User: The target is a YbjN domain-containing protein from Alphaproteobacteria.

Target sequence: MTDYSDIIDRLEKADGPSRELDSRVWVAANPDDLIIENDQHHGQGTVQFSGGGFARDRFKLCEMYTASLDAAIALTEKLLPEHGRMHSKGRLAIDEPLYGVKLYEHELCVGEDPHEIAEAEHDSEPIAILIALFRALQAHGRTDNQ

Starting minibinder: MEIKYPIDEELTYVSPKLEVTLSARLEEDGTLYIYDEDGEEIASFTYDDDEVLESIEETVEAYEEALFERARKLLEQ

A model of the two together, with the target as the first chain:
């Protein structure tokens, strides 16, 4: 049903914060509720709701996901509330981006190995989190029969 | 590519139940030090000069395992 490959690709290519990306993250995180209209008339920041309403200034409504660590974390915890995550900052893996994020299938349990479902790296920590989030959602969509 | 030592990293695991942070420092002599949140050394690993570049992946695995071991101990409280 939901394919996150486009938002993942856009986030991977991002150099830093972007309100346009924030709007796309918002729509991707709410696939049943929000639709972005793509024609030139609606390029003024219009978002259409699945119930028929719309907003002309989507930037007032969506969080600053790509600029705010708190916003990116809050979205992740909203969509994956019982999942552990790991954040890395540094260049121990010398040729890799500054920030890494891994998401795990569930809470850490004594006696079990952690099961990673997604990972991402980026020089922006909010963006790394968002990439990992959408990769995790993509993985659930492919294996979830509900 | 030229490597500038020391190489530092911070690693944090977060879940609804707990949050654990460790830091790591890889020195030029091939020693990886792992520190807790208070700056106390809790582990170290030494690699031969010949193995340092080859051993970066092993270094990351050792560091992640230390983080999960510390997290598991907190859960057992």
């Amino acid at each position: 049903m939901t394919d996150y490959s486009d938002i993942i690709d856009r986030l991977e290519k991002a150099d830093g914060p972007s309100r346009e990306l924030d709007s796309r993250v918002w729509v991707a995180a709410n696939p049943d509720d929000l639709i972005i209209e793509n024609d030139q008339h609606h390029g003024q920041g219009t978002v259409q709701f699945s119930g028929g309403g719309f907003a002309r200034d989507r930037f007032k409504l969506c969080e600053m996901y790509t600029a705010s660590l708190d916003a990116a974390i809050a979205l992740t915890e909203k969509l994956l509330p019982e999942h552990g995550r790991m954040h890395s900052k540094g260049r121990l893996a010398i040729d890799e981006p500054l920030y890494g994020v891994k998401l795990y299938e569930h809470e850490l349990c004594v006696g079990e190995d952690p099961h990673e479902i997604a990972e991402a790296e980026h020089d922006s920590e909010p963006i790394a989190i968002l990439i990992a989030l959408f990769r995790a959602l993509q993985a659930h969509g492919r294996t979830d029969n509900q | 590519m030229e490597i500038k030592y020391p190489i530092d990293e911070e690693l944090t695991y977060v879940s609804p139940k707990l949050e654990v942070t460790l830091s790591a420092r890889l020195e030029e002599d091939g020693t990886l030090y792992i520190y807790d949140e208070d700056g106390e050394e809790i582990a170290s690993f030494t690699y031969d000069d010949d193995e340092v570049l080859e051993s970066i992946e092993e270094t990351v695995e050792a560091y992640e395992e230390a983080l999960f071991e510390r997290a598991r101990k907190l859960l057992e409280q």

Every structure and binding outcome discussed here is computed, and none is measured.

What does E9L do in the binder's first strand?

Expert: The modelled interface improves, and this variant becomes the incumbent, the best design so far. Glu9 lies against the target's Gly90 and Leu92, hydrogen-bonding to the Leu92 backbone. Leu9 gives up that bond but keeps both contacts, and a nonpolar side chain probably suits this patch better. The binder's N-terminus also engages: Met1 meets target Ala93, and Glu2 pairs its backbone with Ile94.

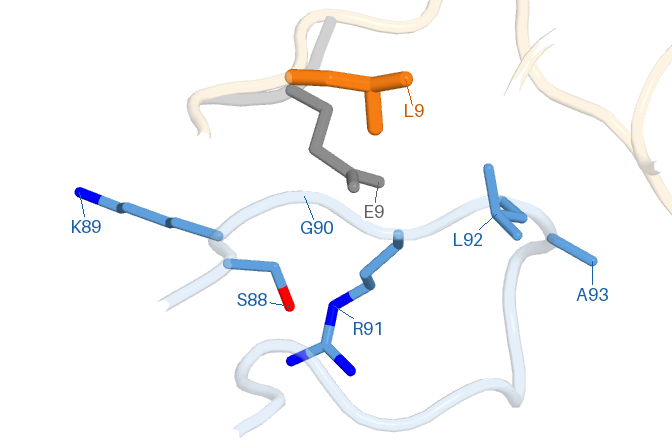
E9L beside target Gly90 and Leu92, with the old side chain gray, the new one orange and target residues blue. Throughout, dashed lines are the polar contacts of just the one model drawn; the discussion ignores those that don't recur across predictions.

User: What about E10H/A71D?

Expert: Computed binding goes down. His10 keeps the backbone hydrogen bond to target Lys89, while Asp71, in the helix, loses alanine's faint contact with target Leu108. The binder settles differently, and side-chain contacts from its Glu2, Val60 and Glu64 disappear. A charge near Leu108 may be costly, but the two replacements cannot be separated.

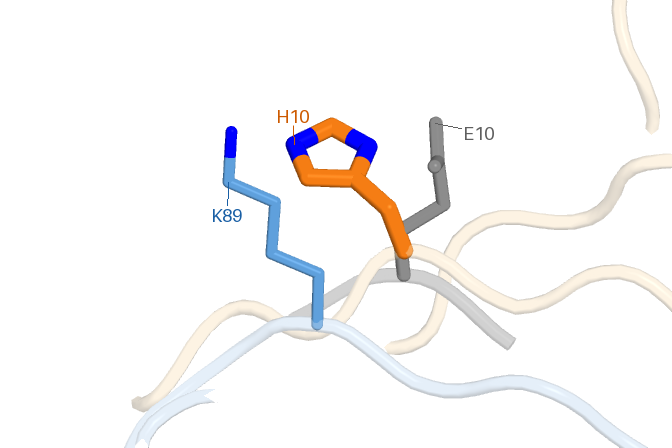
E10H next to target Lys89.

User: How does L9Y/R72E compare with the incumbent?

Expert: Predicted binding is about the same, so the incumbent stays. Tyr9 covers target Gly90 and Leu92 as leucine does. In the helix, Glu72 forfeits arginine's salt bridge to target Asp113, but still touches Leu108 and adds Val110. Either that bridge is dispensable here or the other changes offset its loss.

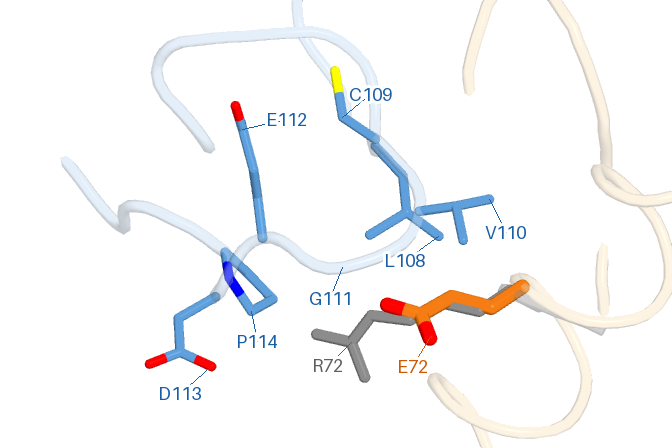
R72E near target Leu108, Val110 and Asp113.

User: And A71M/L75Q, both in the helix?

Expert: This pair is predicted to impair binding. Met71 reaches target Leu108 more fully than alanine, but Gln75 only grazes it, whereas Leu75 rests on both Leu108 and Val110. The binder's Arg72 also loses its salt bridge, and Glu76 leaves Val110. A polar residue facing this hydrophobic patch is a plausible cause, though not an isolated one.

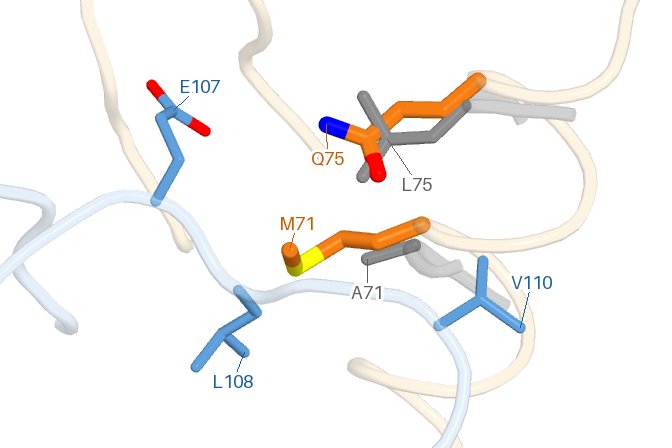
A71M and L75Q facing target Leu108 and Val110.

User: What happens with P16V/R72Q?

Expert: The modelled interface is essentially no better or worse, and neither replacement is kept. Loop residue Pro16 only skims the target, while Val16 contacts Glu107 and bonds to it through the backbone. Gln72 trades the Asp113 salt bridge for hydrogen bonds to the target backbone at Cys109, Gly111 and Glu112. These added contacts bring no net gain.

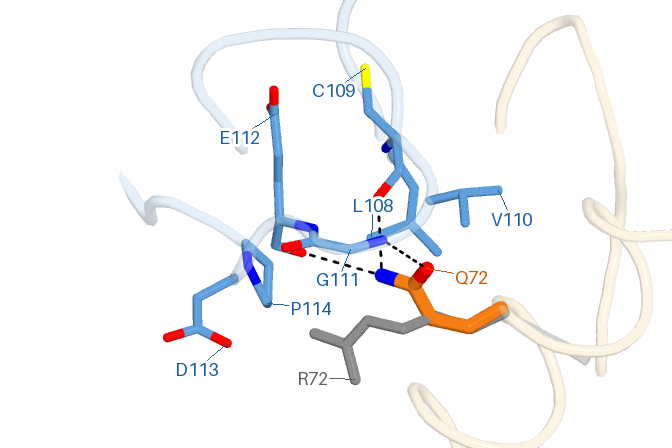
R72Q beside the target stretch from Leu108 to Pro114.

User: What comes of E2Q/S15P?

Expert: Computed binding falls sharply, and the binder can no longer be placed reliably. In the incumbent, Glu2 pairs with target Ile94, and Ser15, at the end of the first strand, hydrogen-bonds to Glu107. Proline lacks both a hydroxyl and a backbone NH and restricts the chain, making it the likelier culprit, although Gln2 may contribute.

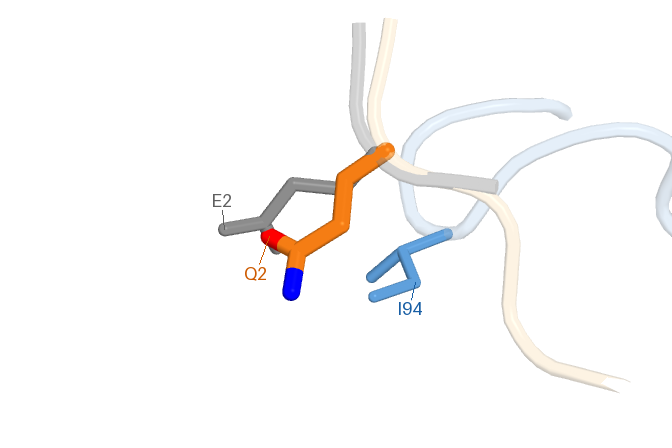
E2Q next to target Ile94.

User: How does E2K/Y13I fare?

Expert: It is expected to be a much weaker binder. Tyr13 touches target Gly84, Arg85, Tyr104 and Leu108, and hydrogen-bonds to the Leu108 backbone. Ile13 reaches just Met86 and Leu108, without that bond. Lys2, meanwhile, loses the backbone pairing with target Ile94. Both ends of the strand pairing suffer, so either replacement could be responsible.

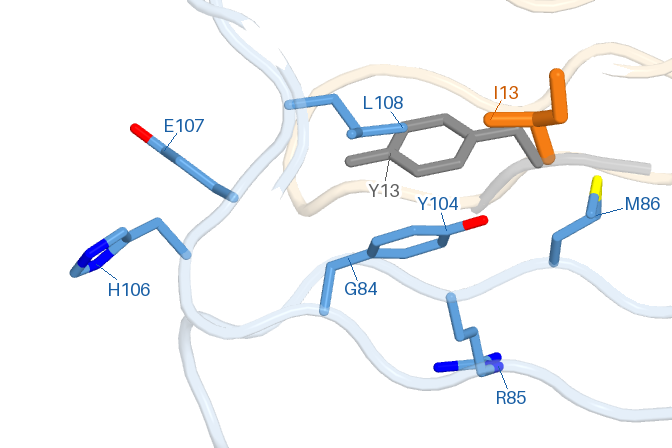
Y13I among target Gly84, Arg85, Met86, Tyr104 and Leu108.

User: What is the result for I7G/R72Q?

Expert: The pair is computed to be favorable and joins Leu9 in the incumbent. Gly7, in the first strand, gives up most of isoleucine's contact with target Leu92, but the binder's Lys4 and Asp8 gain backbone hydrogen bonds to Leu92 and Arg91. Gln72 again swaps its salt bridge for bonds to the target backbone, here at Cys109 and Glu112. Glycine may let the chain lie closer to the target, though neither replacement is tested alone.

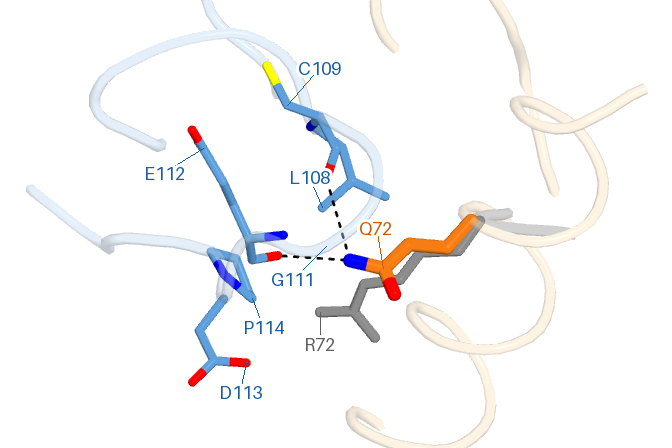
R72Q with target Leu108, Cys109, Glu112 and Asp113.

User: What does L75T do on its own?

Expert: The modelled interface deteriorates. Leu75 spans target Leu108 and Val110, while the shorter, more polar threonine just brushes Val110. Farther away, the binder's Leu9 loses target Leu92. As with Gln75, the inference is that this position needs a hydrophobic side chain long enough to cover the patch.

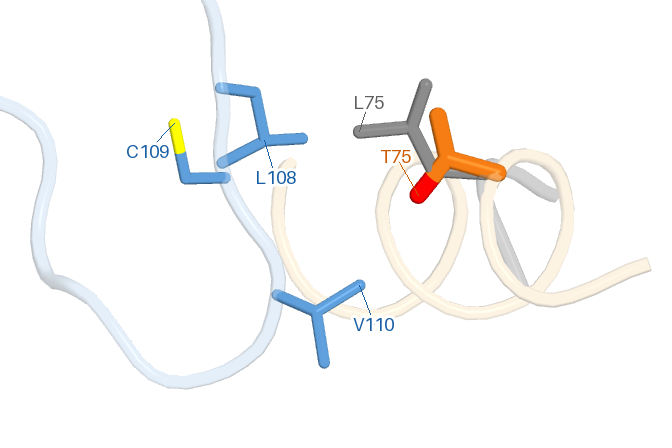
L75T opposite target Leu108 and Val110.

User: And S15D?

Expert: This replacement is predicted to impair binding severely. Ser15 sits against target Glu107, whereas Asp15 contacts Gly84 and His106 and hydrogen-bonds to the latter. At the far end, the binder's Glu2 and Lys4 lose their backbone pairing. Repulsion from Glu107 may displace the strand, which would outweigh the new bond.

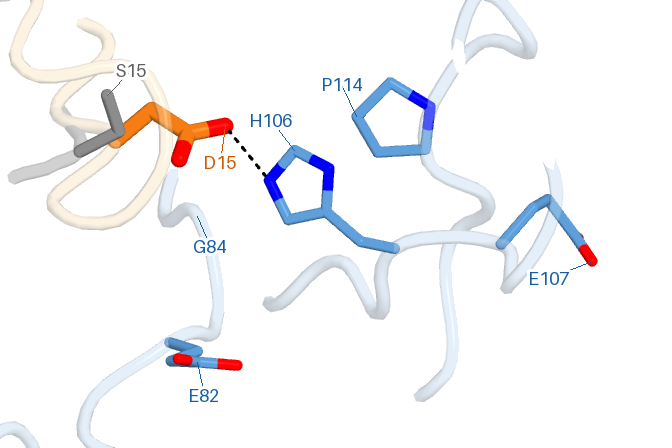
S15D near target Gly84, His106 and Glu107.

User: What about K4R/T12V?

Expert: Computed binding drops. Lys4, in the N-terminal loop, pairs with target Leu92 and touches Ala93 and Ile94; Arg4 retains only a glancing contact with Ile94, and Met1 leaves target Ala93. Val12 preserves threonine's backbone bond to target His87. The visible damage is around position 4, but Val12 cannot be cleared.

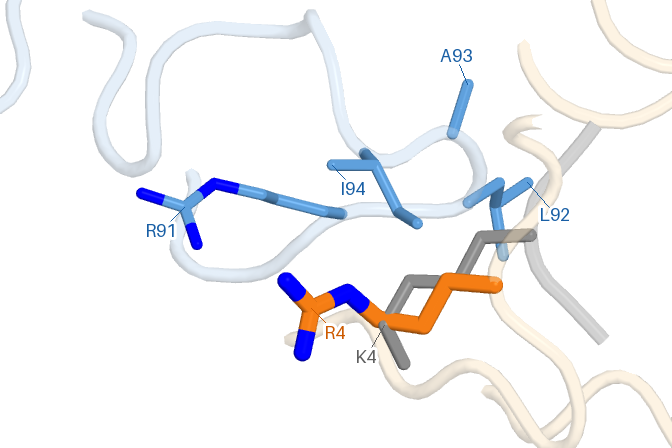
K4R alongside target Leu92, Ala93 and Ile94.

User: How does G7Y/L75D turn out?

Expert: It is computed to be strongly unfavorable. Tyr7 gains contact with target Gly90, Arg91 and Leu92, yet the binder's Glu2 and Lys4 lose their backbone bonds, perhaps because the ring crowds them out. Asp75 all but abandons target Leu108 and Val110, consistent with the other polar residues tried there. Both may contribute.

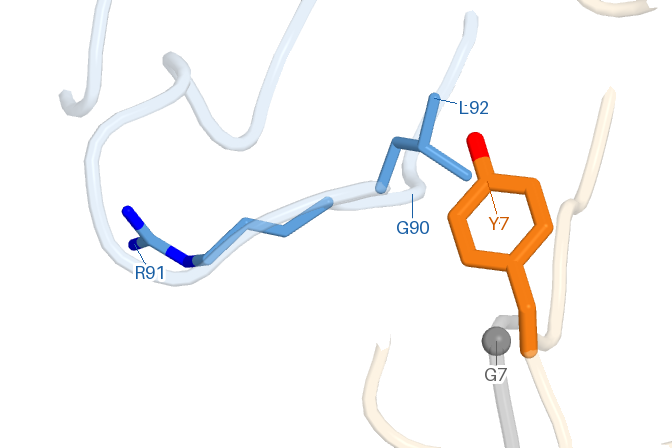
G7Y beside target Gly90, Arg91 and Leu92.

User: What does L9W do?

Expert: The variant is expected to bind more weakly. Trp9 touches target Gly90 and Leu92 just as leucine does, but the binder's Asp8 loses its backbone bond to Arg91, and Lys4 leaves Ala93. Since tyrosine appears tolerated in the earlier paired variant, the trouble may be tryptophan's greater bulk rather than aromaticity.

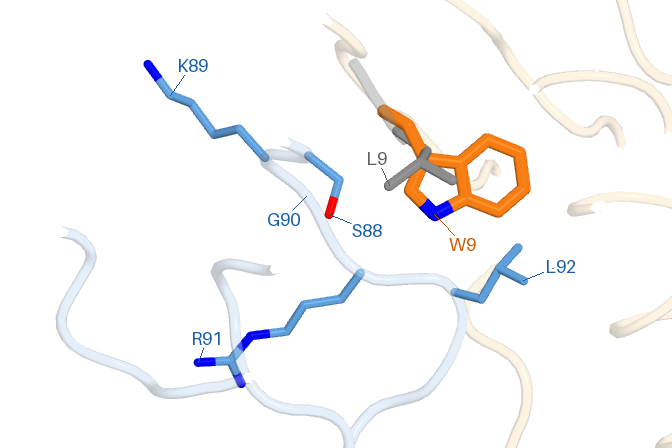
L9W against target Gly90 and Leu92.

User: And E10V/L32K?

Expert: The modelled interface deteriorates, for reasons the contacts do not reveal. Val10 keeps the backbone bond to target Lys89, and position 32, in the binder's third strand, has no lasting target contact with either residue. Lysine might disturb the binder's own fold, or Glu10's charge might be useful near Lys89, but both ideas are speculative.

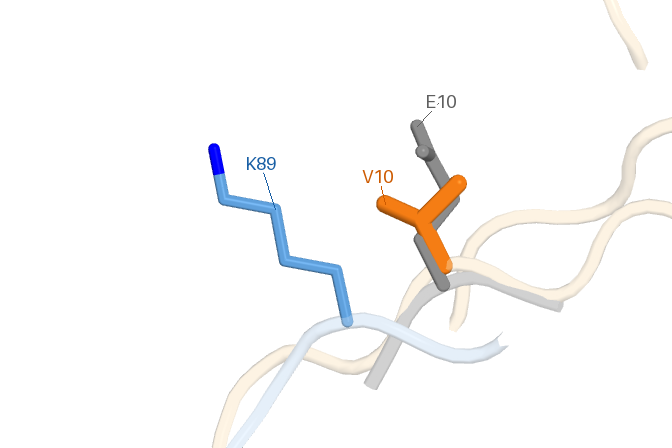
E10V next to target Lys89.

User: What is the effect of Y13D alone?

Expert: Computed binding goes down steeply, leaving no dependable bound arrangement. The incumbent's Tyr13 lies against target Gly84, Arg85 and Leu108 and hydrogen-bonds to the Leu108 backbone. Aspartate is probably too short and too polar to fill that space, which suggests that tyrosine is an anchor.

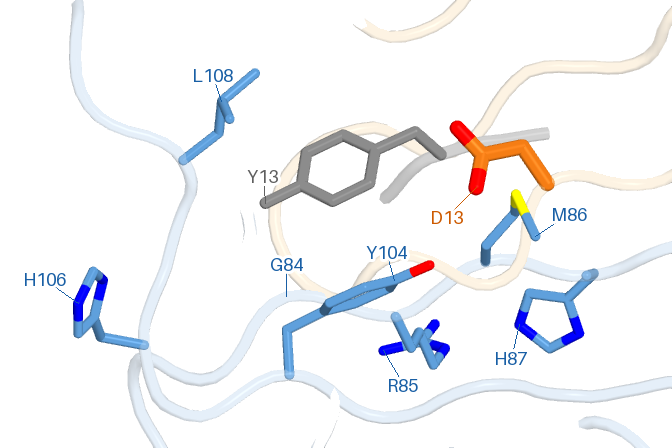
Y13D, overlaid on the incumbent's pose, among target Gly84, Arg85, Tyr104 and Leu108.

User: How about D8E/E64P?

Expert: This is predicted to be a far weaker binder. Glu8 retains the backbone bond to target Arg91. Pro64 still touches target Met86 but loses glutamate's salt bridge to Lys102, and a proline within a helix is likely to distort it. The binder's Lys4 also comes close to the like-charged Arg91. Proline is the natural suspect, without being isolated.

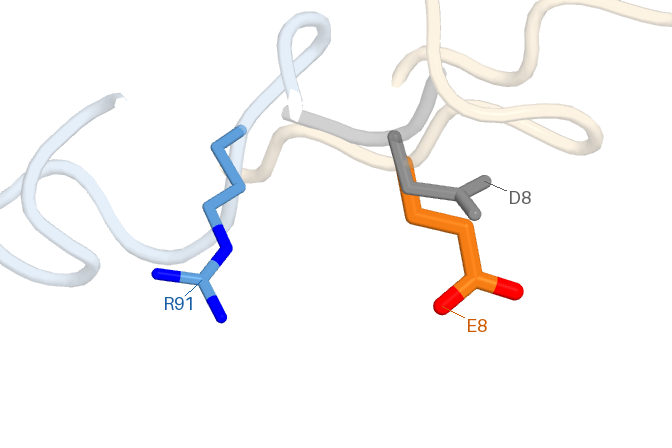
D8E beside target Arg91.

User: What happens with L9E/Q72R, which restores two starting residues?

Expert: The modelled interface deteriorates badly, with no trustworthy placement of the binder. The variant gives up Leu9, which covers target Gly90 and Leu92, and Gln72, which bonds to the Cys109 and Glu112 backbone. It differs from the starting design only by Gly7, so glycine's usefulness may depend on its partners, plausibly the nonpolar Leu9.

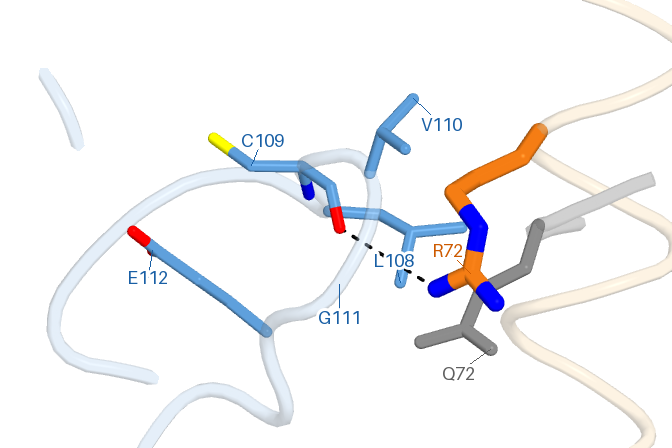
Q72R near target Leu108, Cys109 and Glu112.

User: What about Y13K?

Expert: It is computed to be highly unfavorable. Lys13 keeps contact with target Leu108 but loses Gly84, Arg85 and tyrosine's hydrogen bond. The binder's Lys17 also loses its salt bridge to target Glu107. Together with the isoleucine and aspartate variants, this suggests that the site needs tyrosine's ring and hydrogen bonding, and that length alone is insufficient.

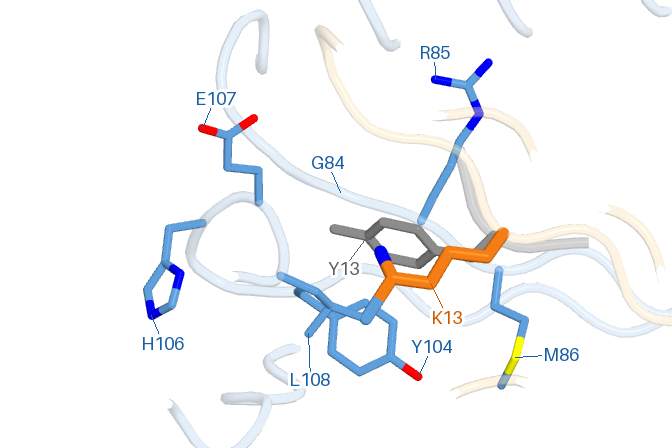
Y13K among target Gly84, Arg85, Glu107 and Leu108.

User: And V60K/Q72R?

Expert: The pair is predicted to improve binding and becomes the incumbent. In the helix, Val60 scarcely reaches target Leu92, whereas Lys60 lies against it and forms a salt bridge with Glu96. Arg72 regains the Asp113 salt bridge while keeping contact with Leu108 and a bond to the Glu112 backbone. Both long, basic side chains seem suited to a leucine bordered by an acid, though their shares of the gain are unknown.

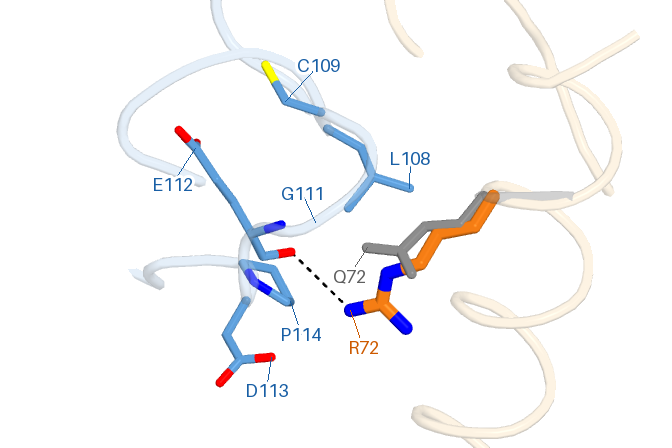
Q72R with target Leu108, Glu112 and Asp113.

User: Which design is best overall?

Expert: That last incumbent, which is expected to bind far better than the start and has a confidently predicted interface. It carries I7G/E9L/V60K, with position 72 back to its original arginine.

Final sequence: MEIKYPGDLELTYVSPKLEVTLSARLEEDGTLYIYDEDGEEIASFTYDDDEVLESIEETKEAYEEALFERARKLLEQ

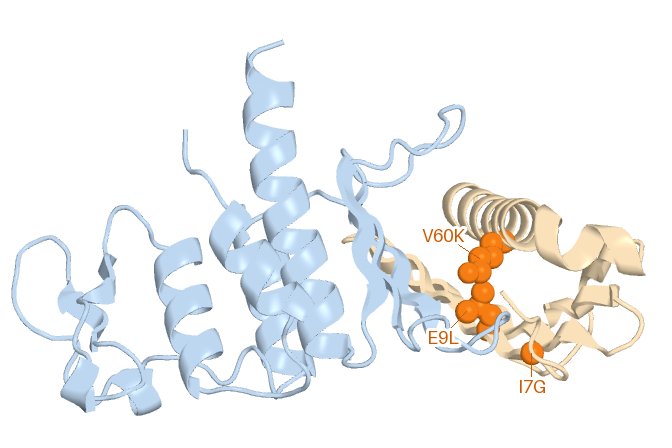
The final complex, with the target pale blue, the binder pale orange and side chains that differ from the start as orange spheres.

User: What does this target want from a binder?

Expert: The predictions favor extended backbone pairing, with binder residues 2, 4, 8, 10, 12 and 14 bonding along the target from Ile94 to Arg85. Around target Leu92, they favor a moderately sized hydrophobic residue at binder position 9 and, alongside that leucine, glycine at 7. Tyr13 appears to be the key anchor, with a small, uncharged serine at 15 and Lys17 meeting target Glu107.

On the helix, they favor Leu75 over target Leu108 and Val110. Leu67 and Phe68, never varied, add hydrophobic contact with target Met86 and Tyr104, respectively. Complementary charges complete the interface: binder Lys60 with Glu96, Glu64 with Lys102, and Arg72 with Asp113, although position 72 seems to accept other long polar residues.

The predictions argue against replacing Tyr13, or placing polar residues at 75, aspartate at 15, or tryptophan or glutamate at 9. Proline at 15 or 64 and bulk at 7 also look risky, on the evidence of paired replacements. New side-chain contacts do not appear to pay when they come at the cost of backbone pairing.